A glutamate jutting from a helix of bacteriophage Gp15 protein marked the site in this work, with a patch of hydrophobic side chains beside it. The binder was a nanobody, numbered here sequentially along its chain, as is the target. Nothing was measured in the lab: the structures and the effect of every change came from computation.

Target: MHDLLTDTLPTEWEGRAIDPDFRPMAWLLIRTRRVKTNEDSARLIASAIPLFFVEPIPVAQYPEAFESLVRFCQGGGPEDEERTGTGSGDPQDEPVLDYRCDADYIVGAFQQAYGIDLTADKVHWWRFKALLHALPPETPLGKIVEIRGKDTSGMDRADRDYYETLKERFALPDGLKGVKRNETLQEHEDAFLDRFG

Starting nanobody: QVQLQESGGGLVQPGGSLRLSCAASGDVSRILLMGWYRQSPGKQRELVATIWSLFNGDHVYSVKGRFTISRENAKNAWYLQMNSLKPEDTGVYYCHAILSPLRSSWGQGTQVTVSS

Co-folded model of the target and the binder:
Amino acid sequence: MHDLLTDTLPTEWEGRAIDPDFRPMAWLLIRTRRVKTNEDSARLIASAIPLFFVEPIPVAQYPEAFESLVRFCQGGGPEDEERTGTGSGDPQDEPVLDYRCDADYIVGAFQQAYGIDLTADKVHWWRFKALLHALPPETPLGKIVEIRGKDTSGMDRADRDYYETLKERFALPDGLKGVKRNETLQEHEDAFLDRFG
Amino acid sequence: QVQLQESGGGLVQPGGSLRLSCAASGDVSRILLMGWYRQSPGKQRELVATIWSLFNGDHVYSVKGRFTISRENAKNAWYLQMNSLKPEDTGVYYCHAILSPLRSSWGQGTQVTVSS
Repeated sequence: MHDLLTDTLPTEWEGRAIDPDFRPMAWLLIRTRRVKTNEDSARLIASAIPLFFVEPIPVAQYPEAFESLVRFCQGGGPEDEERTGTGSGDPQDEPVLDYRCDADYIVGAFQQAYGIDLTADKVHWWRFKALLHALPPETPLGKIVEIRGKDTSGMDRADRDYYETLKERFALPDGLKGVKRNETLQEHEDAFLDRFG
Repeated sequence: QVQLQESGGGLVQPGGSLRLSCAASGDVSRILLMGWYRQSPGKQRELVATIWSLFNGDHVYSVKGRFTISRENAKNAWYLQMNSLKPEDTGVYYCHAILSPLRSSWGQGTQVTVSS
């Protein structure tokens, strides 16, 4: 991970001016989890491009621009890491955090740990990821993430029952709680932006 | 998981043509965008072509007019047709997929060599 005290985080990416705030990227990650069809993918790409790139991009360039956007989303590691083995990394990749469902916990954690008000401040996406990863386990979010990811298979019955109760209490919904029953994809996006915007 | 397997690379003379294939398997519903990259010796990977699908058709982008990307939905396969090849096109060509949630999957690469 690059030093958080380095203050030259990019506001231009691969020759294009960008809006590097965490909100466009978090919004995008929420939407990608709900893509089911080629039409969903096309709408996602068409929506993401103008949120991230400052200057208008001709539609013919959208696939290339989206590739560029994804490289930015994945960037900002502790050094110039080359991504290898992506896509083969985790067949059991279950989320322990969802930016929509845990929004209040994320806001609270950043305020508690860093004094950053995510409802008011802009935070560069790379810095946001670094700070989110570095959150103390003592924050309510840190505890919830630990509970969600805890392996109970080696515990005695009393401990396993205790943690399984906690896991149920703090479970991420299988998509239905993250998107209300009657909530359209647009309404879900709008609720996220209202919370952080 | 999505697995990508390239084929079709090889040695070709300048001016020749070559067709690369990429077969995708596994959880292919996660694929948001497919493309081809290449890596010339001593250089970083660079985008060559990408394709994305709308309800009524495919939209393609290619860095060079000599290269054409296409797909065959029934086989979960993507192709890169390379025409009028030049020595500068020599390199390792990778099939690439952007998957939800914004992850990359890469094939192992196929060597293309353009030489007399």

In the starting model, that glutamate, target E67, hydrogen-bonded to binder Y37 and H96. CDR2 lay against the target's A42, I45, Y62 and P63, and CDR3 against its L28, L29, T32, F66 and V70.

## Design 1: CDR2

W52I and L54I together were expected to enhance affinity greatly over the start, and the design became the current lead. Binder W52 had packed on target A42, I45, Y62 and P63, and isoleucine kept all but A42. Binder I54 held L54's contact with A42 and added Y62. Compact, branched side chains may fit this largely hydrophobic surface better than a broad indole, though neither mutation was tested alone.

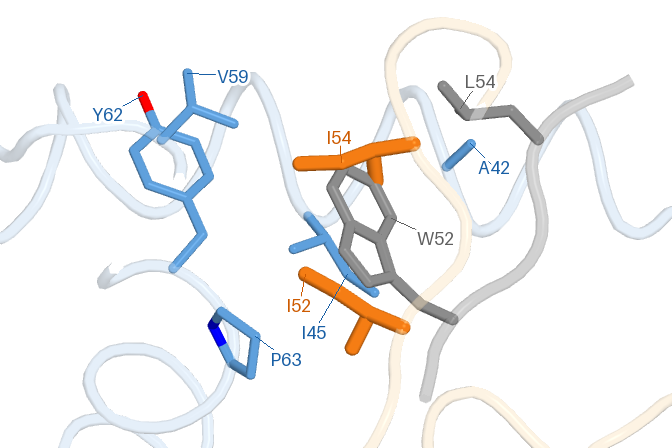
W52I and L54I near target A42, I45, Y62 and P63, with old side chains gray, new ones orange and target residues blue. Dashes in these pictures mark polar contacts in a single prediction; the text follows the consensus of the predictions, so the two can differ.

## Design 2: CDR2 and CDR3

I52W with S104G came out far behind the current lead in the prediction. No reliable pose emerged to compare with binder I52's packing on target I45, Y62 and P63. Binder S104 had only grazed target Q74. The returning tryptophan may have crowded the site, or glycine may have loosened CDR3.

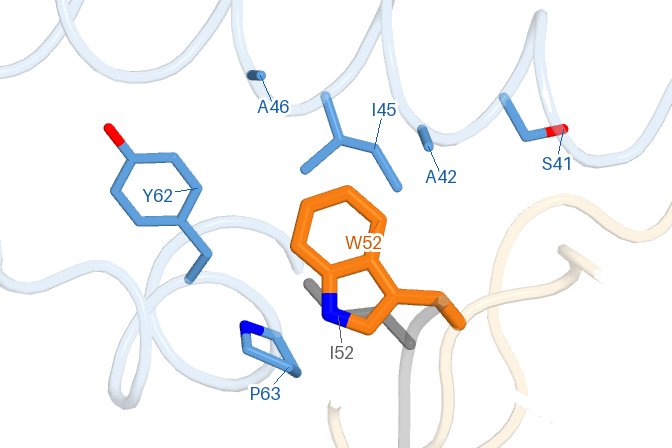
I52W beside target A42, I45, Y62 and P63.

## Design 3: CDR1 and CDR2

Pairing L32M with F55P was expected to enhance affinity, and both were carried forward. Binder L32 had touched target V35, S41 and L44, whereas methionine gave up L44 and reached T32 and F66. Its longer, flexible chain plausibly suited that recess. Binder P55 traded phenylalanine's contacts with target A46 and V59 for E39, and may also have stiffened CDR2.

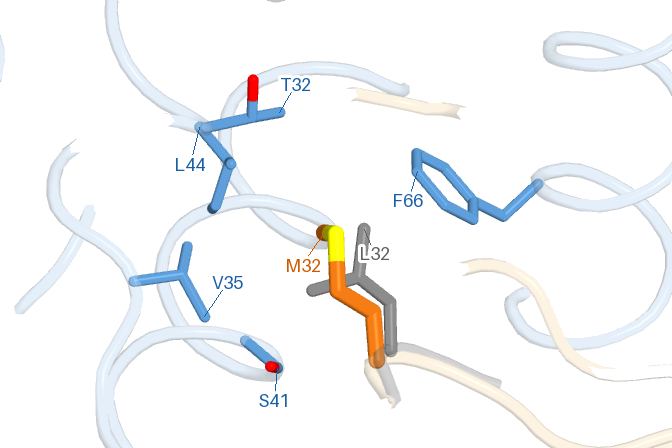
L32M among target T32, V35, S41, L44 and F66.

## Design 4: CDR3

I98S and S100R were expected to reduce affinity sharply, and the model could not place the binder with confidence. Binder I98 had rested on target F66, E67 and V70, and S100 on target T32. Serine probably left that hydrophobic patch poorly covered, while arginine brought bulk and charge to a spot that had held a small residue.

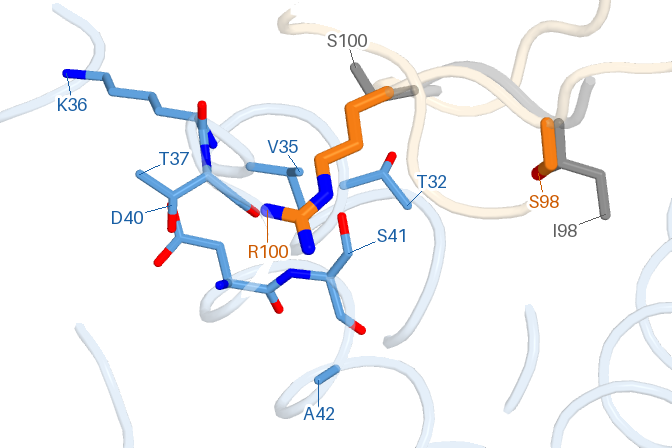
S100R and I98S laid onto the earlier pose, near target T32, V35, K36 and D40.

## Design 5: CDR3

With I98D and P101G, the design fell far behind in the prediction, again without a trustworthy pose. Aspartate would have put a negative charge beside target E67, in place of isoleucine's packing on F66 and V70. Binder P101 had only brushed target L29 and T32, but its ring may have helped shape the loop.

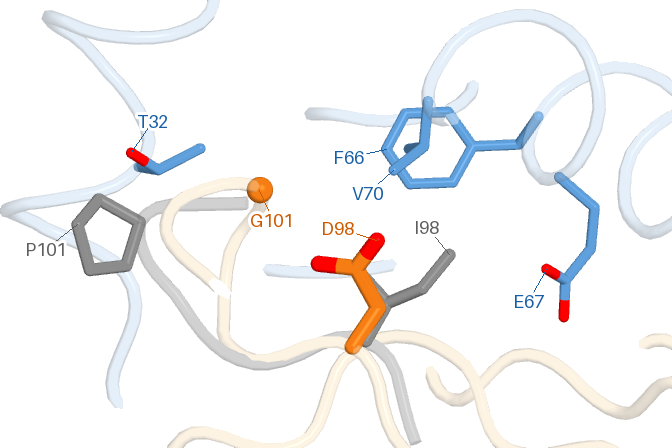
I98D and P101G laid onto the earlier pose, by target T32, F66, E67 and V70.

## Design 6: CDR2

A large drop in predicted affinity followed I52G and S53R. Binder I52 had covered target A42, I45, Y62 and P63, and S53 had touched N38. The nanobody now docked differently, with G52 scarcely reaching target P50 and R53 forming a salt bridge to D19, close to the like-charged K122. Losing the hydrophobic side chain at 52 may have unseated CDR2.

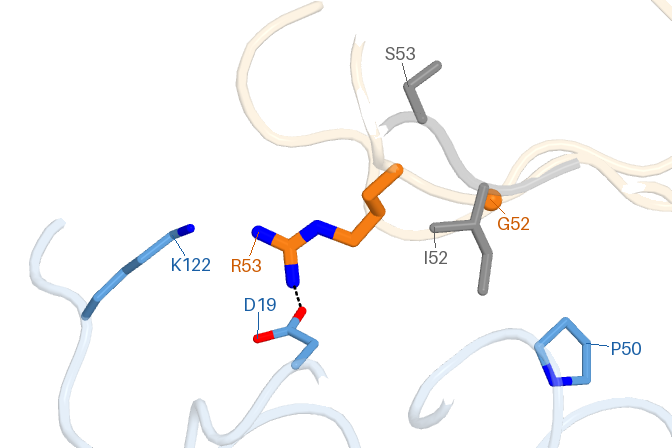
I52G and S53R near target D19, P50 and K122, with the old binder laid onto the new pose.

## Design 7: CDR2

I51L plus S53N came out ahead in the prediction and became the current lead. Binder position 51 barely met target P63 before or after, and N53 touched target N38 less than serine had, so local contacts did not explain the gain. Elsewhere, binder R30 gained target K177, M32 gained I45 and L33 gained P63, suggesting a subtle resettling of the loops.

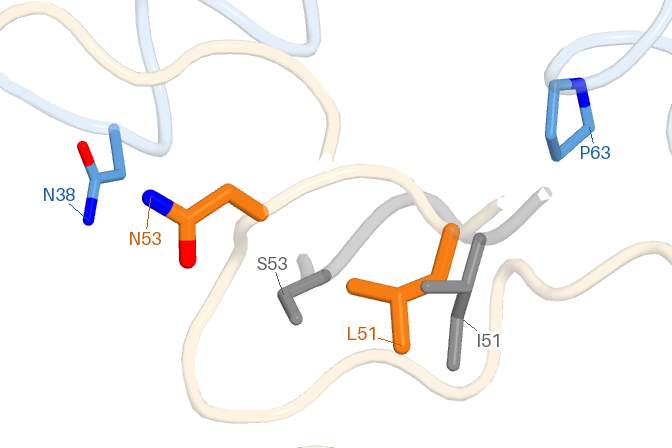
S53N and I51L with target N38 and P63.

## Design 8: CDR3

P101F and R103S were expected to reduce affinity substantially. Binder F101 kept proline's contact with target R33, adding P91 and a backbone hydrogen bond to T32, while position 103 stayed at the fringe of target Q74. However, binder R30 lost target K177 and M32 lost I45. The new CDR3 contacts may have come at CDR1's expense.

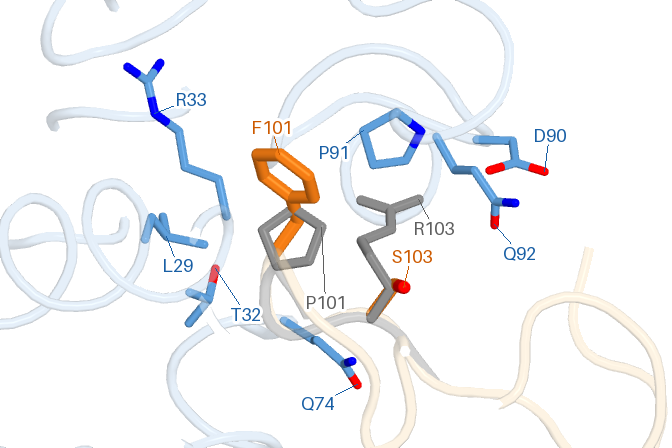
P101F and R103S near target T32, R33, Q74 and P91.

## Design 9: CDR2 and CDR3

The prediction put N53T with R103G far behind. Binder T53 packed on target N38, and G103 skimmed Q74 and G89, but the pose shifted. Despite some new CDR3 packing, binder R30 left target K177, M32 left I45 and T50 stopped packing on E67. Added backbone freedom from glycine was one possible cause.

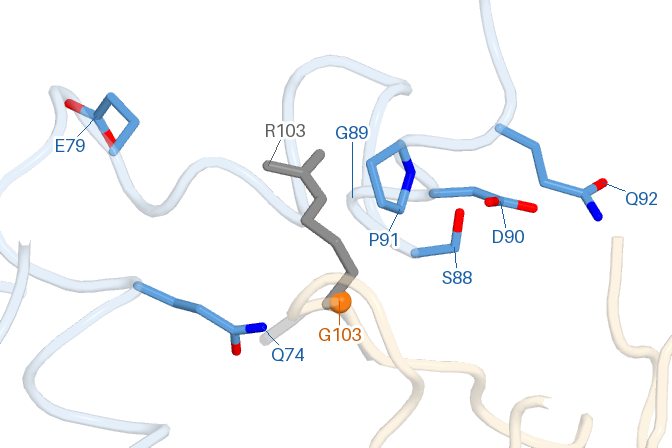
R103G near target Q74 and G89.

## Design 10: CDR1 and CDR2

M32R and H59F brought a steep fall in expected affinity, with no dependable pose. Binder M32 had nestled against target T32, I45 and F66, a mostly nonpolar setting where a charge would be costly to bury. Binder H59 had hardly touched target P63, making arginine the likelier culprit.

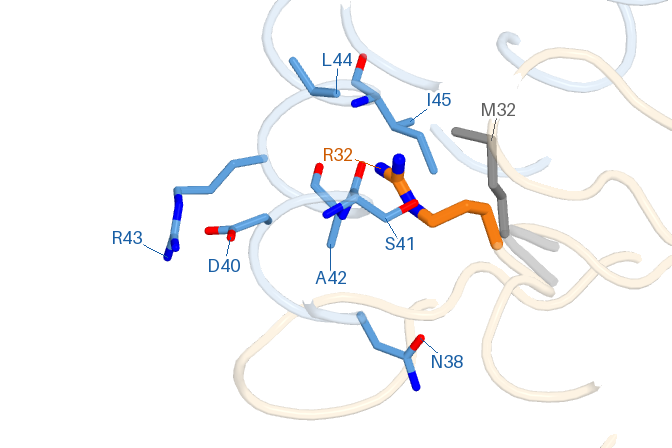
M32R laid onto the earlier pose, near target S41, R43, L44 and I45.

## Design 11: CDR1 and CDR3

Combining M32T and S100Q left the design far behind in the prediction. The binder's new threonine only grazed target S41 and I45, apparently too short to reach F66 as methionine had. Binder Q100 packed on target V35 in place of serine's T32 and K177.

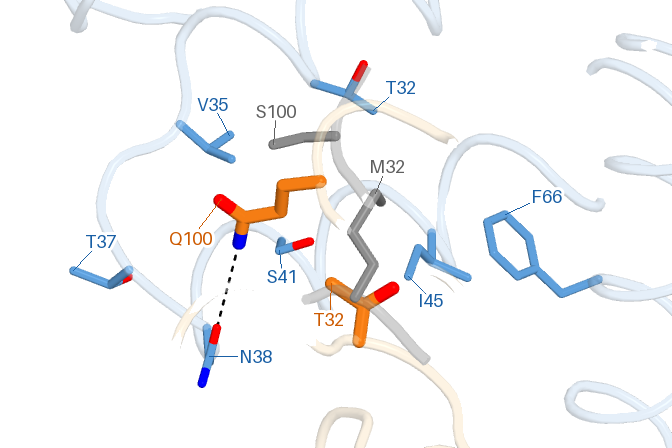
M32T and S100Q among target T32, V35, S41, I45 and F66.

## Design 12: CDR1 and CDR3

M32F with R103G was expected to reduce affinity greatly, and no convincing pose was found. A rigid ring may not have fitted where methionine lay among target T32, I45 and F66. The glycine, which replaced only a glancing contact with target Q74, could also have been responsible.

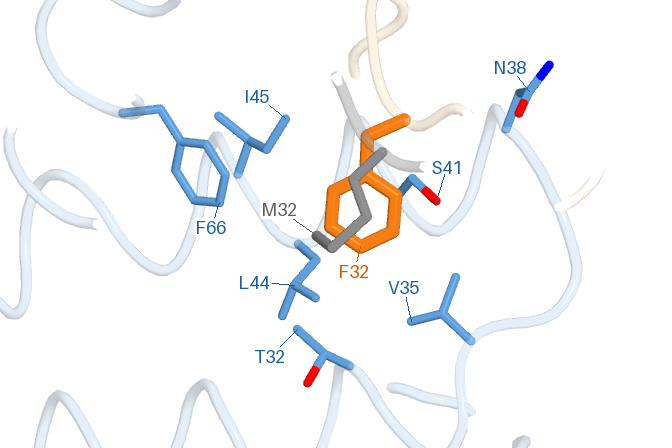
M32F surrounded by target T32, V35, L44, I45 and F66.

## Design 13: CDR1 and CDR3

M32L and R103S came out behind in the prediction. Binder L32 kept target T32 and F66 but exchanged I45 for V35 and L44, while S103 remained marginal to Q74. The pose shifted, and binder R30 lost target K177 and L102 lost L28. Leucine retained the hydrophobic character, but its branched shape may have seated less well.

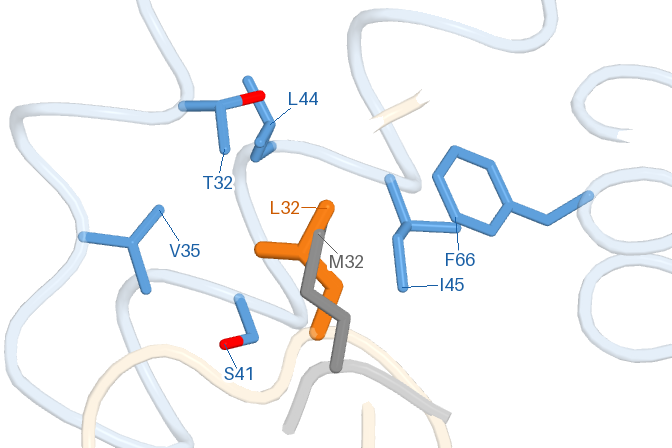
M32L among target T32, V35, L44, I45 and F66.

## Design 14: CDR1 and CDR3

M32L with R103G was expected to reduce affinity by a wide margin. In a shifted pose, binder L32 packed only on target T32 and V35, T50 lost its hydrogen bond to E67, and L102 lost F66. This design differed from the previous one only at binder position 103, so glycine appeared more damaging there than serine. Both barely reached target Q74, which pointed to an effect on loop shape.

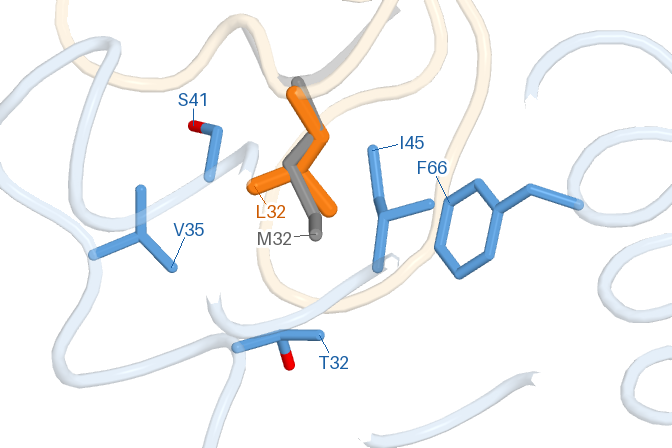
M32L near target T32, V35, I45 and F66.

## Design 15: CDR2 and CDR3

T50S and S100Q left predicted affinity essentially unchanged, and the current lead stayed. Binder S50 stopped packing on target E67 but kept the hydrogen bond to it and the contact with P63. Binder Q100 exchanged packing on target T32 and K177 for hydrogen bonds to the backbone of T32 and V35. Glutamine's tolerance here suggested that M32T drove the loss in design 11.

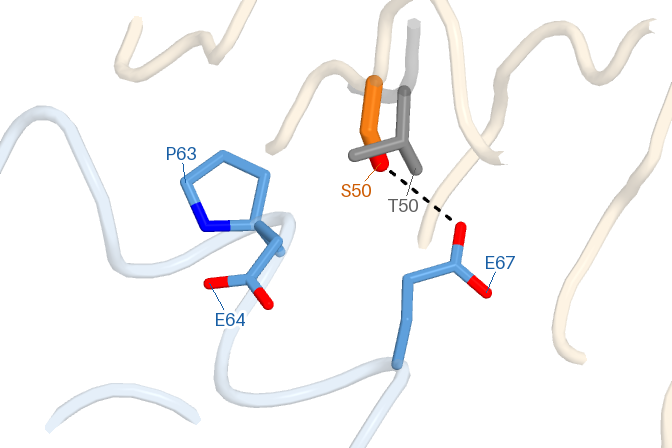
T50S beside target P63, E64 and E67.

## The final design

Design 7 was the best overall and came out far ahead of the start in the prediction, with a confidently modelled interface. It carried L32M, I51L, W52I, S53N, L54I and F55P.

Final nanobody: QVQLQESGGGLVQPGGSLRLSCAASGDVSRIMLMGWYRQSPGKQRELVATLINIPNGDHVYSVKGRFTISRENAKNAWYLQMNSLKPEDTGVYYCHAILSPLRSSWGQGTQVTVSS

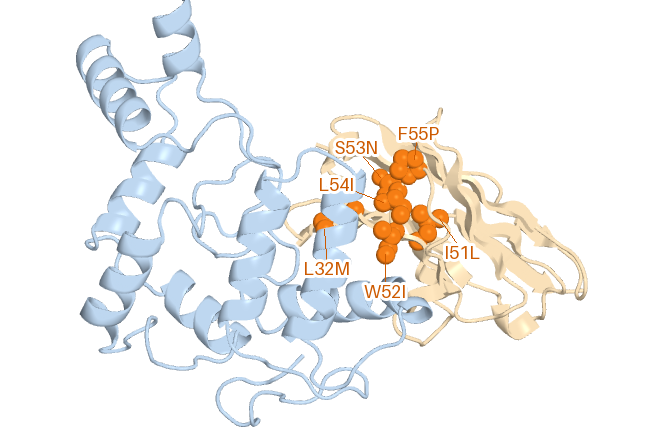
The final complex, target pale blue and binder pale orange, with side chains that differ from the start as orange spheres.

## What the target wants

The predictions favored hydrophobic side chains of moderate size: methionine at binder 32 against target T32, I45 and F66, isoleucines at 52 and 54 around target A42, and isoleucine at 98 over target F66 and V70. A hydroxyl at binder 50, from threonine or serine, suited target E67, and position 100 accepted serine or glutamine. Binder L33, Y37, L47, Y61 and L102 also carried the modelled interface but were never varied.

The predictions disfavored designs with charged, short or aromatic residues at binder 32, glycine or tryptophan at 52, serine or aspartate at 98, or glycine in CDR3. They also favored keeping P101 and R103, although R103 made little contact. Since every design changed two positions, these preferences remain inferences about the individual residues.